A binder for this DUF5082 domain-containing protein from Butyrivibrio had to cover a long, mostly helical surface where aliphatic side chains and tyrosines lie among glutamates, arginines and lysines. The chemical problem was to bury the nonpolar parts without stranding the charges around them. All structures here were modeled, so every effect on binding should be read as a prediction.

Target sequence: MSRRGDIEREIRHNCEKIDDYRSEISDLQEKAEIIKEKERRIRKEVYEPTRSYDITHGDVFRGRLEREVEEYRAEICRRTAMGLGETGKLLSDIQSIIDRIYELIEELEHRNSELEAELCSLEDDY

Starting binder: MSIFKILLEIAEINQKEILKSVKEKVKSSGKSEEEKEKILSPLEEFAEFFQKPLKKFKEEEEE

Predicted structure:
């Protein structure tokens, strides 16, 4: 196998890896959009109504047990907000993975540019 | 198992644990049954209000 054949094989292999990485980015972006939409629905249909819910129905609750009932609503609201925050962290992590895959693609593209230049140099000999 | 389904299950488990604790405190309080009912009724109404959209979303994830 010639040096030319080795170079051409590496370029082709790198292009195949780039195509695989671009497919992975597309899949991750699609999943991220689904997660964003579901998070938006929970915020609007669960979190916001729970935050504004008047468990007393306008009555003044006085006493230790009545305060515990309102604290229950407040704690559920707080934990729902924490879950929405965890969803935001997941989306941030997905984007970080996408960014790292772009870096790998850039490295392969740079390597292929070097290989193309070497290939052109060999074509000029003889 | 989607991450969204997991988050919904965690929210449901948390709500049930806290609700159980509050109900036990009310039932063991020594208050009259009328006083307990005045506290437990709004608590159960809110619990149903919170759980209803969660059940809807869980059913959507099962499809």
């Amino acid at each position: 196998m010639s040096r030319r054949g080795d170079i051409e094989r590496e370029i082709r292999h790198n292009c195949e890896k780039i195509d695989d990485y671009r497919s992975e980015i597309s899949d991750l972006q699609e999943k991220a959009e689904i997660i964003k939409e579901k998070e938006r629905r929970i915020r609007k249909e669960v979190y916001e109504p729970t935050r504004s819910y008047d468990i007393t129905h306008g009555d003044v609750f006085r006493g230790r047990l009545e305060r515990e009932v309102e604290e229950y609503r407040a704690e559920i609201c707080r934990r729902t907000a924490m879950g929405l925050g965890e969803t935001g962290k997941l989306l941030s992590d997905i984007q970080s993975i996408i960014d790292r895959i772009y870096e790998l693609i850039e490295e392969l593209e740079h390597r292929n540019s070097e290989l193309e230049a070497e290939l052109c140099s060999l074509e000029d000999d003889y | 198992m989607s991450i969204f389904k997991i988050l919904l299950e965690i929210a449901e488990i948390n709500q049930k644990e806290i609700l159980k604790s509050v109900k036990e405190k009310v039932k063991s309080s020594g208050k009259s049954e009328e006083e307990k009912e005045k506290i437990l009724s709004p608590l159960e109404e809110f619990a149903e209000f919170f759980q209803k959209p969660l059940k809807k979303f869980k059913e959507e994830e099962e499809e």

The binder was a 63-residue minibinder, two helices joined by a loop. Each mutant was made from, and compared with, the best design up to that point, called the reference. All substitutions were in the binder.

## Mutant 1

K38I was disfavored by the calculation. Binder K38, on helix 2, had no stable contact with the target, and the mutant could not be placed reliably. The contacts did not explain the drop, and the starting design remained the reference.

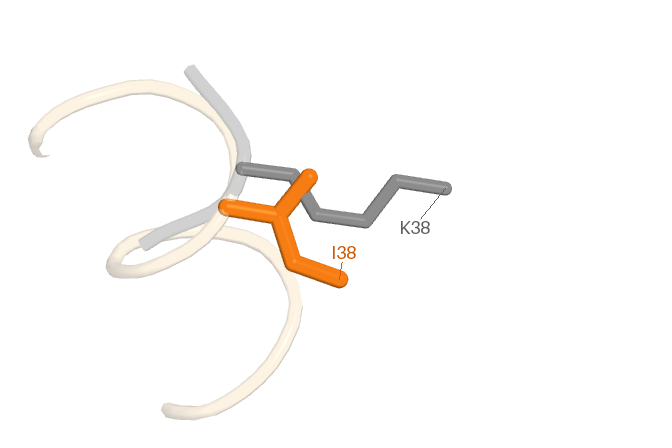
K38I overlaid on the earlier pose, with the old side chain gray, the new one orange and no target residue (blue in other close-ups) near enough to draw. The close-ups each come from a single predicted structure, whose polar contacts are dashed; a bond that most other predictions lack is treated as absent in the text.

## Mutant 2

F49K gave a poorer predicted binder. The helix 2 phenylalanine had rested against target P49 and Y53, and with lysine the binding mode became uncertain. A flexible, charged chain was probably a poor substitute for a flat ring against these two cyclic side chains.

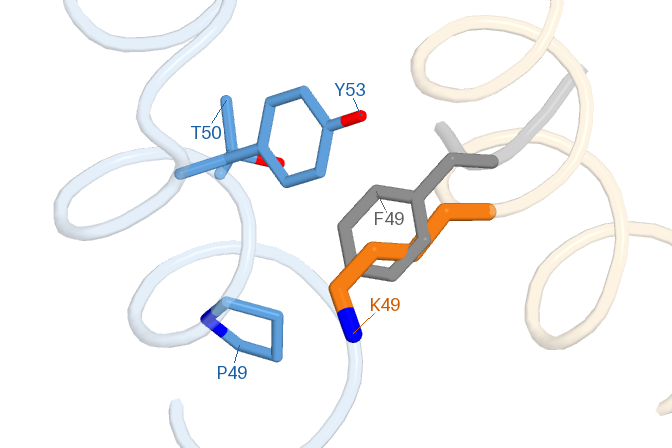
F49K with target P49, T50 and Y53.

## Mutant 3

A11F, F46V and P53R together ranked higher and became the reference. On helix 1, where alanine had made no lasting contact, F11 reached target I42, T80 and L84. On helix 2, F46 had touched target T50, Y53, I55, Y72, R73 and I76, whereas valine kept only Y53. R53 preserved the proline's contact with target V46 and added a hydrogen bond to the backbone of target E45.

The binder also moved, losing the hydrogen bonds from its N14 to target R79 and its Q15 to target Y72. Q15 bonded to target T80 instead, and binder I18 and V22 met target I76. New nonpolar burial may have helped, but no substitution could be credited separately.

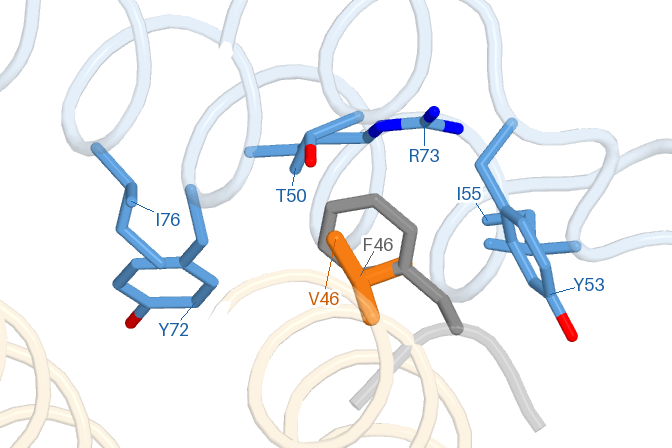
F46V with target T50, Y53, I55, Y72, R73 and I76.

## Mutant 4

I3Y was favored by the calculation and carried forward. Near the start of helix 1, isoleucine had only grazed target I35, while tyrosine lay against target L90. The longer aromatic side chain probably covered this nonpolar end of the site better.

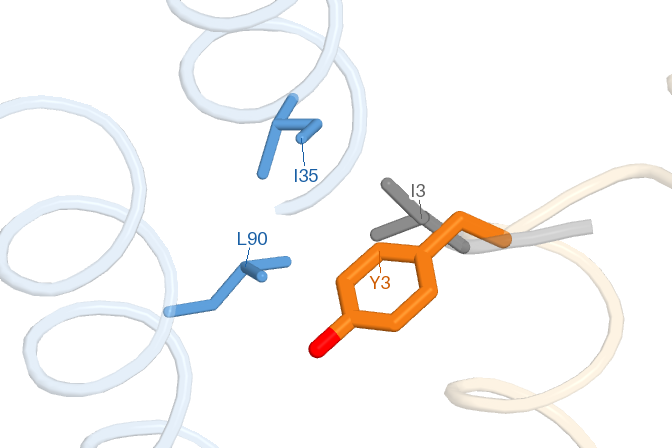
I3Y with target I35 and L90.

## Mutant 5

F11H was expected to be a much weaker binder. Phenylalanine had lain against target T80 and L84, and histidine left no dependable model of the complex. A smaller, more polar ring that is costly to strip of water apparently did not suit this patch.

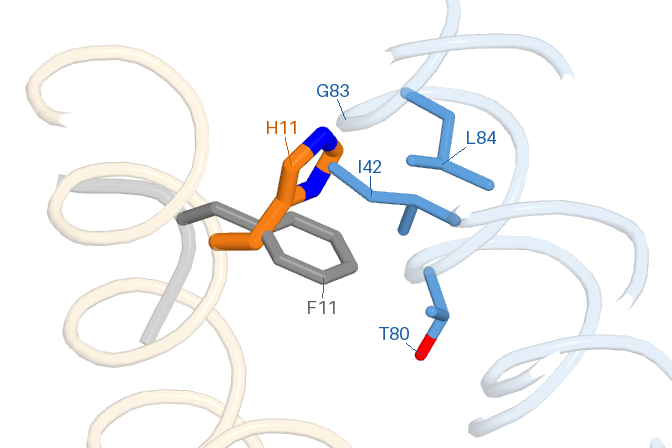
F11H overlaid on the earlier pose, with target I42, T80, G83 and L84.

## Mutant 6

F57L left the ranking essentially unchanged. Late in helix 2, leucine kept the ring's contacts with target R41 and I42 and added target V46, while binder Y3 lost target L90. An aliphatic side chain seemed sufficient here, but the reference was retained.

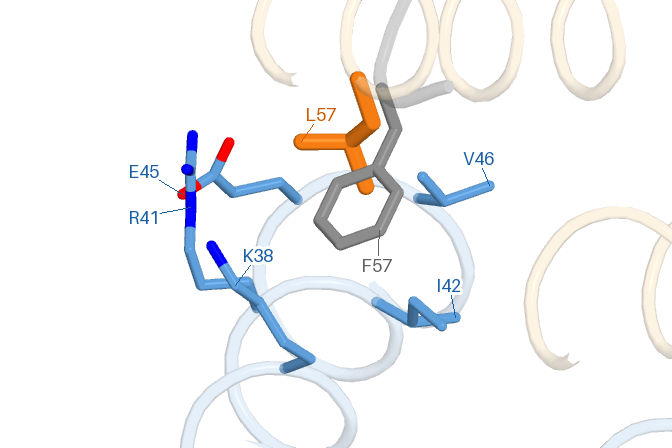
F57L with target K38, R41, I42, E45 and V46.

## Mutant 7

The combination F11I, E45S, F57N and E61F ranked far lower. I11 lost target L84 and only brushed T80. Serine at binder position 45 kept the hydrogen bond to target Y53 but lost the one to H57. N57 merely skimmed the area where phenylalanine had met target R41 and I42, and F61 still touched target K38 but could not form the glutamate's salt bridge. Both nonpolar and polar contacts thinned, so the blame could not be apportioned.

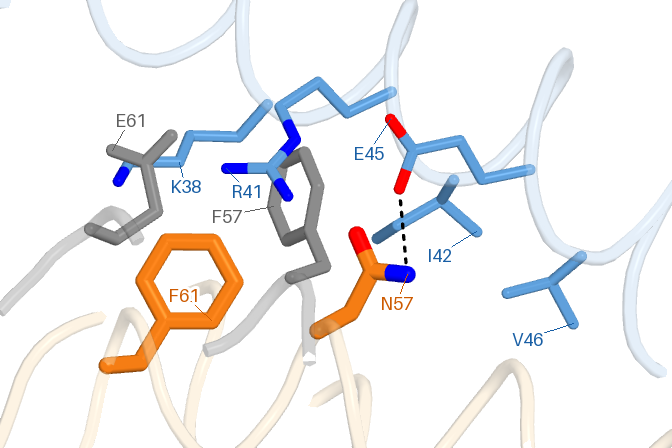
F57N and E61F with target K38, R41, I42, E45 and V46.

## Mutant 8

F4L, F11L, V46E and F57V made a much poorer predicted binder, with no trustworthy placement. The changes removed the rings that had met target K38 and I42 (binder F4), T80 and L84 (F11), and R41 and I42 (F57). They also put a carboxylate where valine had touched target Y53. Reduced nonpolar cover and a partly buried charge were both plausible causes.

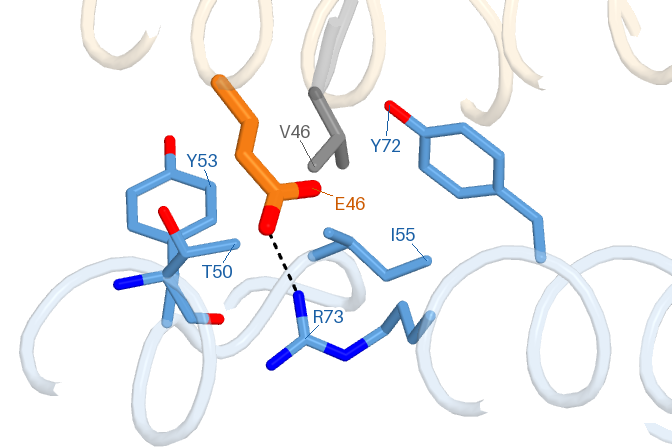
V46E with target T50, Y53, I55, Y72 and R73.

## Mutant 9

With I18L, V22T, R53K and F57L, the calculation showed no clear preference, and the reference stayed. On helix 1, L18 traded target I76 and R79 for Y72 and E75, while T22 largely gave up the valine's hold on target Y72 and I76. K53 kept target V46 but lost P49 and the backbone hydrogen bond to E45. Binder L57 and L54 both gained target V46, perhaps offsetting the losses.

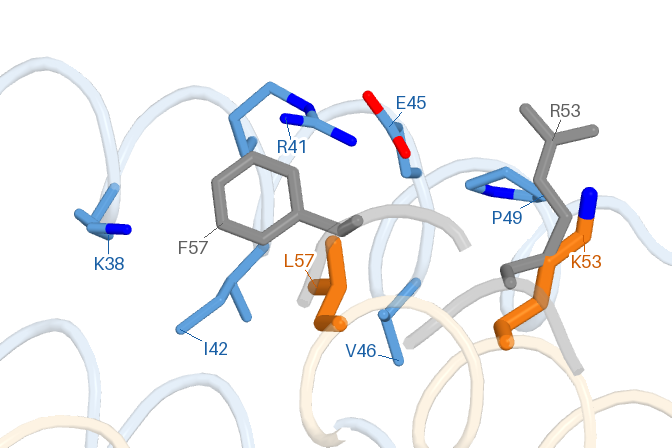
F57L and R53K with target K38, R41, I42, E45, V46 and P49.

## Mutant 10

Q15A was a better predicted binder and became the reference. The glutamine's hydrogen bond to target T80 disappeared, and the backbone at this helix 1 position bonded to target Y72. Binder F4, V26 and L43 gained contacts with target E39, E68 and V69, respectively. The small side chain may have let the helices settle more snugly, outweighing the lost bond.

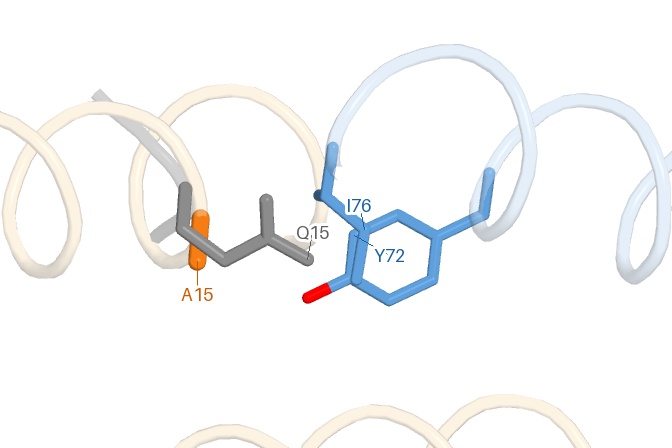
Q15A with target Y72 and I76, the old binder overlaid on the new pose.

## Mutant 11

The calculation strongly disfavored V26I, A47S, L54F and E60L together, and the complex was poorly defined. Binder V26 had touched target E68, A47 had touched target Y72 and L54 had touched target V46. Larger or more polar replacements may have fitted these spots badly. Leucine also could not preserve the salt bridge from binder E60 to target R41, though that loss was not tested alone.

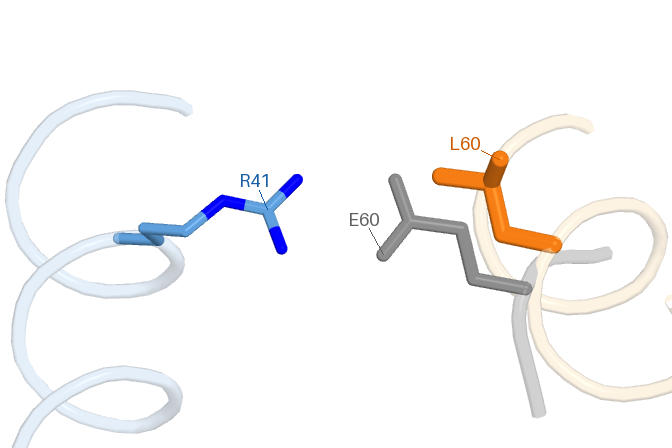
E60L overlaid on the earlier pose, with target R41.

## Mutant 12

L19K, E45A and F57L ranked level with the reference and were not kept. K19 still lay against target Y72, presumably through its methylene groups. A45 gave up the glutamate's hydrogen bonds to target Y53 and H57, while L57 retained target R41, I42 and V46. Binder L8 gained target I42, but F4, F11 and L43 lost contacts. Those hydrogen bonds appeared dispensable, at least in this combination.

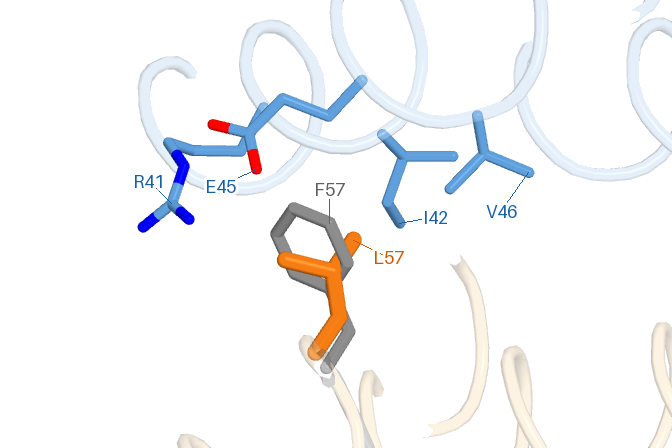
F57L with target R41, I42, E45 and V46.

## Mutant 13

L8F, I39R, V46F and F50M were expected to give a far weaker binder, and no reliable pose emerged. Binder L8 had been at the fringe of target I42, and I39 had touched target E66 and E68, so arginine offered a complementary charge. However, phenylalanine added bulk where binder V46 now fitted against target Y53, I55 and Y72, and methionine replaced the ring covering target V46, T50 and I76. Disruption of this central patch was one possible cause.

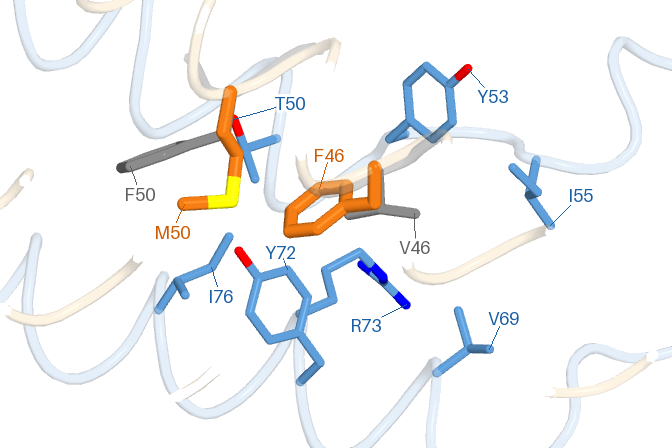
V46F and F50M overlaid on the earlier pose, with target T50, Y53, I55, V69, Y72, R73 and I76.

## Mutant 14

K31R, P42G, F50Y and F57L produced a better predicted binder, which became the reference. In the loop, R31 formed a salt bridge with target E68, which lysine had scarcely reached. On helix 2, G42 loosened the proline's contact with target V69. Y50 kept the ring's contacts with target V46, T50 and I76 and added a hydrogen bond to T80, while L57 held target R41 and I42.

Binder L8 gained target I42, although Y3, F4 and F11 lost some interactions. Since F57L alone had been neutral earlier, the new salt bridge and hydrogen bond were plausible contributors, but neither was isolated.

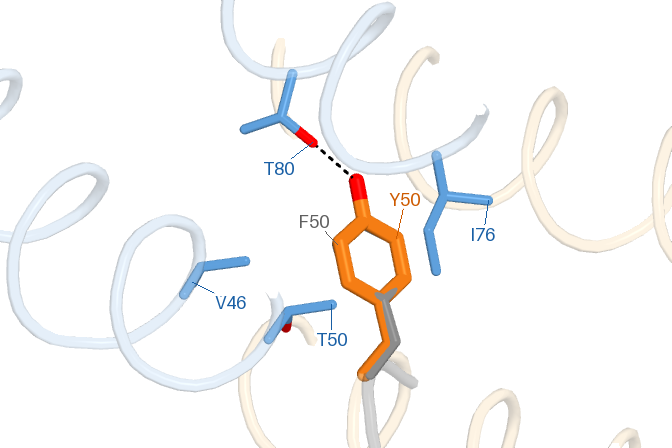
F50Y with target V46, T50, I76 and T80.

## Mutant 15

G42Y made no appreciable difference to the ranking, so glycine stayed. Tyrosine reached target H57 and V69, and binder K25 gained a salt bridge to target E71. Meanwhile binder E45 lost its hold on target Y53, and I18 exchanged target R79 for I76. Filling the space seemed to redistribute contacts without a net benefit.

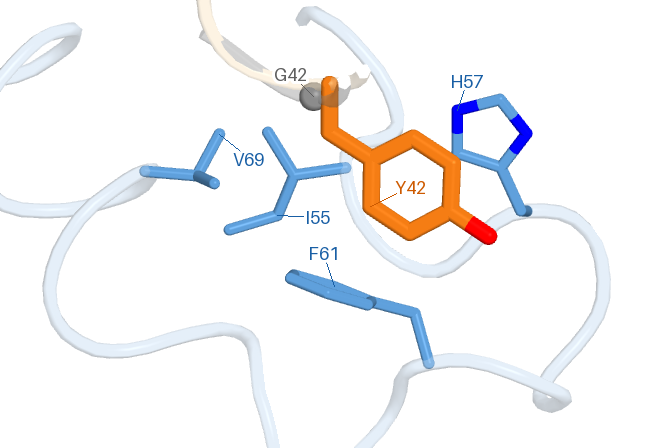
G42Y with target I55, H57, F61 and V69.

## Mutant 16

Y50Q ranked lower. Glutamine kept target T50 but lost V46, I76 and the hydrogen bond to T80. The binder shifted, its Y3 leaving target T87 for I35 and its F11 gaining target V46 and L84. A polar group alone was apparently not enough at position 50, where the ring had spanned nonpolar side chains from two target helices.

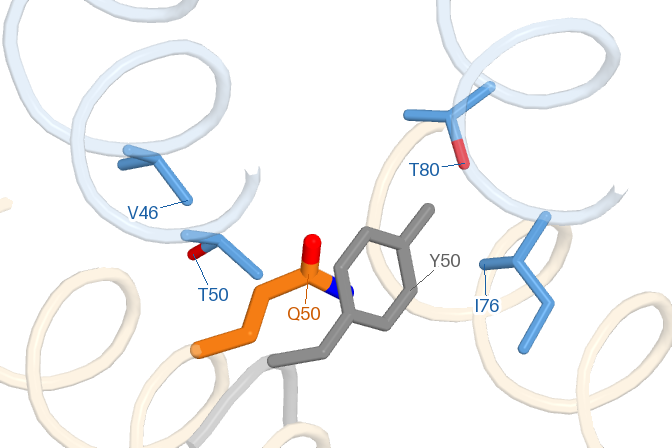
Y50Q with target V46, T50, I76 and T80.

## Mutant 17

K38I, tried on the current reference, was neither favored nor disfavored and was not adopted. Lysine had only brushed target L65, whereas isoleucine lay against target F61 and L65. This extra nonpolar contact brought no evident gain. The contrast with mutant 1 suggested that the substitution's effect depended on the rest of the binder.

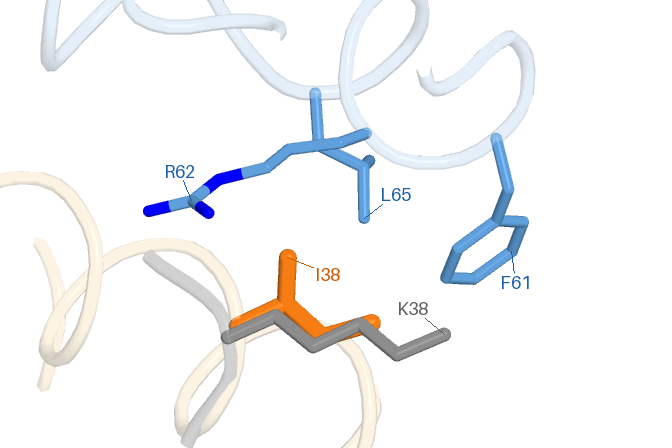
K38I with target F61, R62 and L65.

## Mutant 18

F4W, F11Y and L57F ranked far below the reference. W4 kept target I35, K38, I42 and T87 and added E39. Y11 kept target T80 and G83 and bonded to the T80 backbone, and F57 touched target R41 and I42 as leucine had. Elsewhere, binder Y3, L7 and L8 lost packing against target T87, G83 and I42, and binder E60 came close to the like-charged target E45. The bulkier rings may have propped helix 1 away from the surface despite their own added contacts.

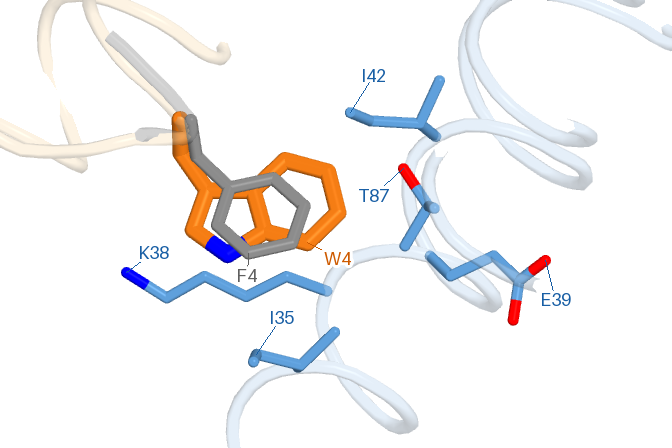
F4W with target I35, K38, E39, I42 and T87.

## Mutant 19

F4I, N14Q and K38I gave a comparable predicted binder, and the reference was kept. I4 retained target K38 but lost I35, I42 and T87. On helix 1, Q14 reached target R79 more fully than asparagine had, and I38 again met target F61 and L65. These gains may have compensated for the smaller side chain at position 4.

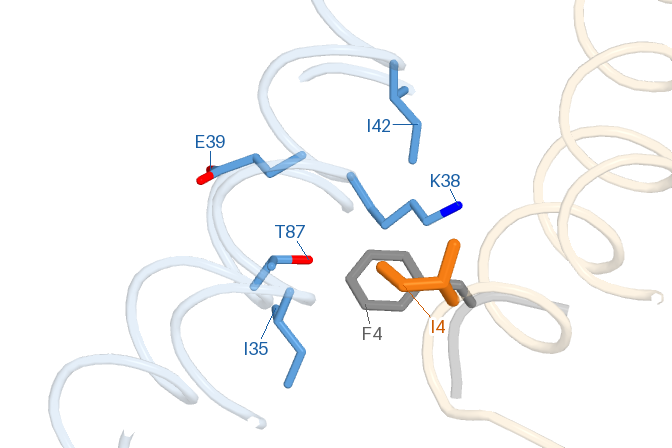
F4I with target I35, K38, E39, I42 and T87.

## What the predictions favored

The best design was mutant 14, which ranked far above the start and had a confidently modeled interface. It carried I3Y, A11F, Q15A, K31R, P42G, F46V, F50Y, P53R and F57L.

Final binder: MSYFKILLEIFEINAKEILKSVKEKVKSSGRSEEEKEKILSGLEEVAEFYQKRLKKLKEEEEE

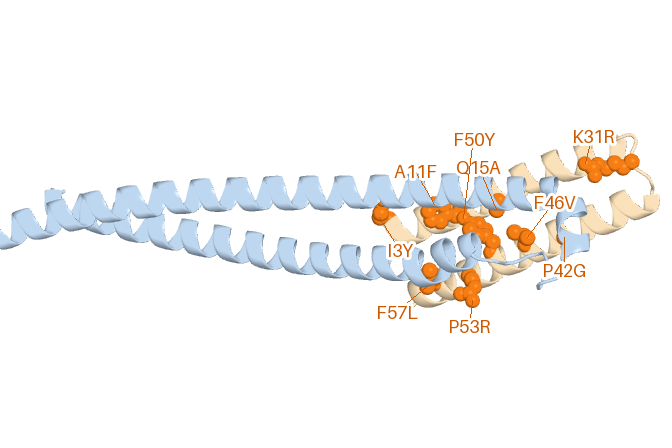
The final complex, with the target pale blue, the binder pale orange and side chains that differ from the start as orange spheres.

The predictions favored a binder that laid rings over the target's nonpolar patches: Y3 at target T87 and L90, F11 at T80 and G83, F49 at P49 and Y53, and Y50 across V46, T50 and I76. Single substitutions supported each of these positions. Around target Y72, alanine was preferred to glutamine at binder position 15, and compact V46 and A47 accompanied the best designs. Position 57 accepted leucine or phenylalanine against target R41 and I42, and F4 covered target I35 and I42, though isoleucine was tolerated there in combination.

At the edges, binder R31, E60 and E61 paired with target E68, R41 and K38, and R53 bonded to the backbone of target E45, although their separate value was untested. The calculations argued against histidine at binder position 11, lysine at 49, glutamine at 50, and shrinking or enlarging several interface rings at once. Extra contacts at binder positions 38 and 42 brought no predicted advantage.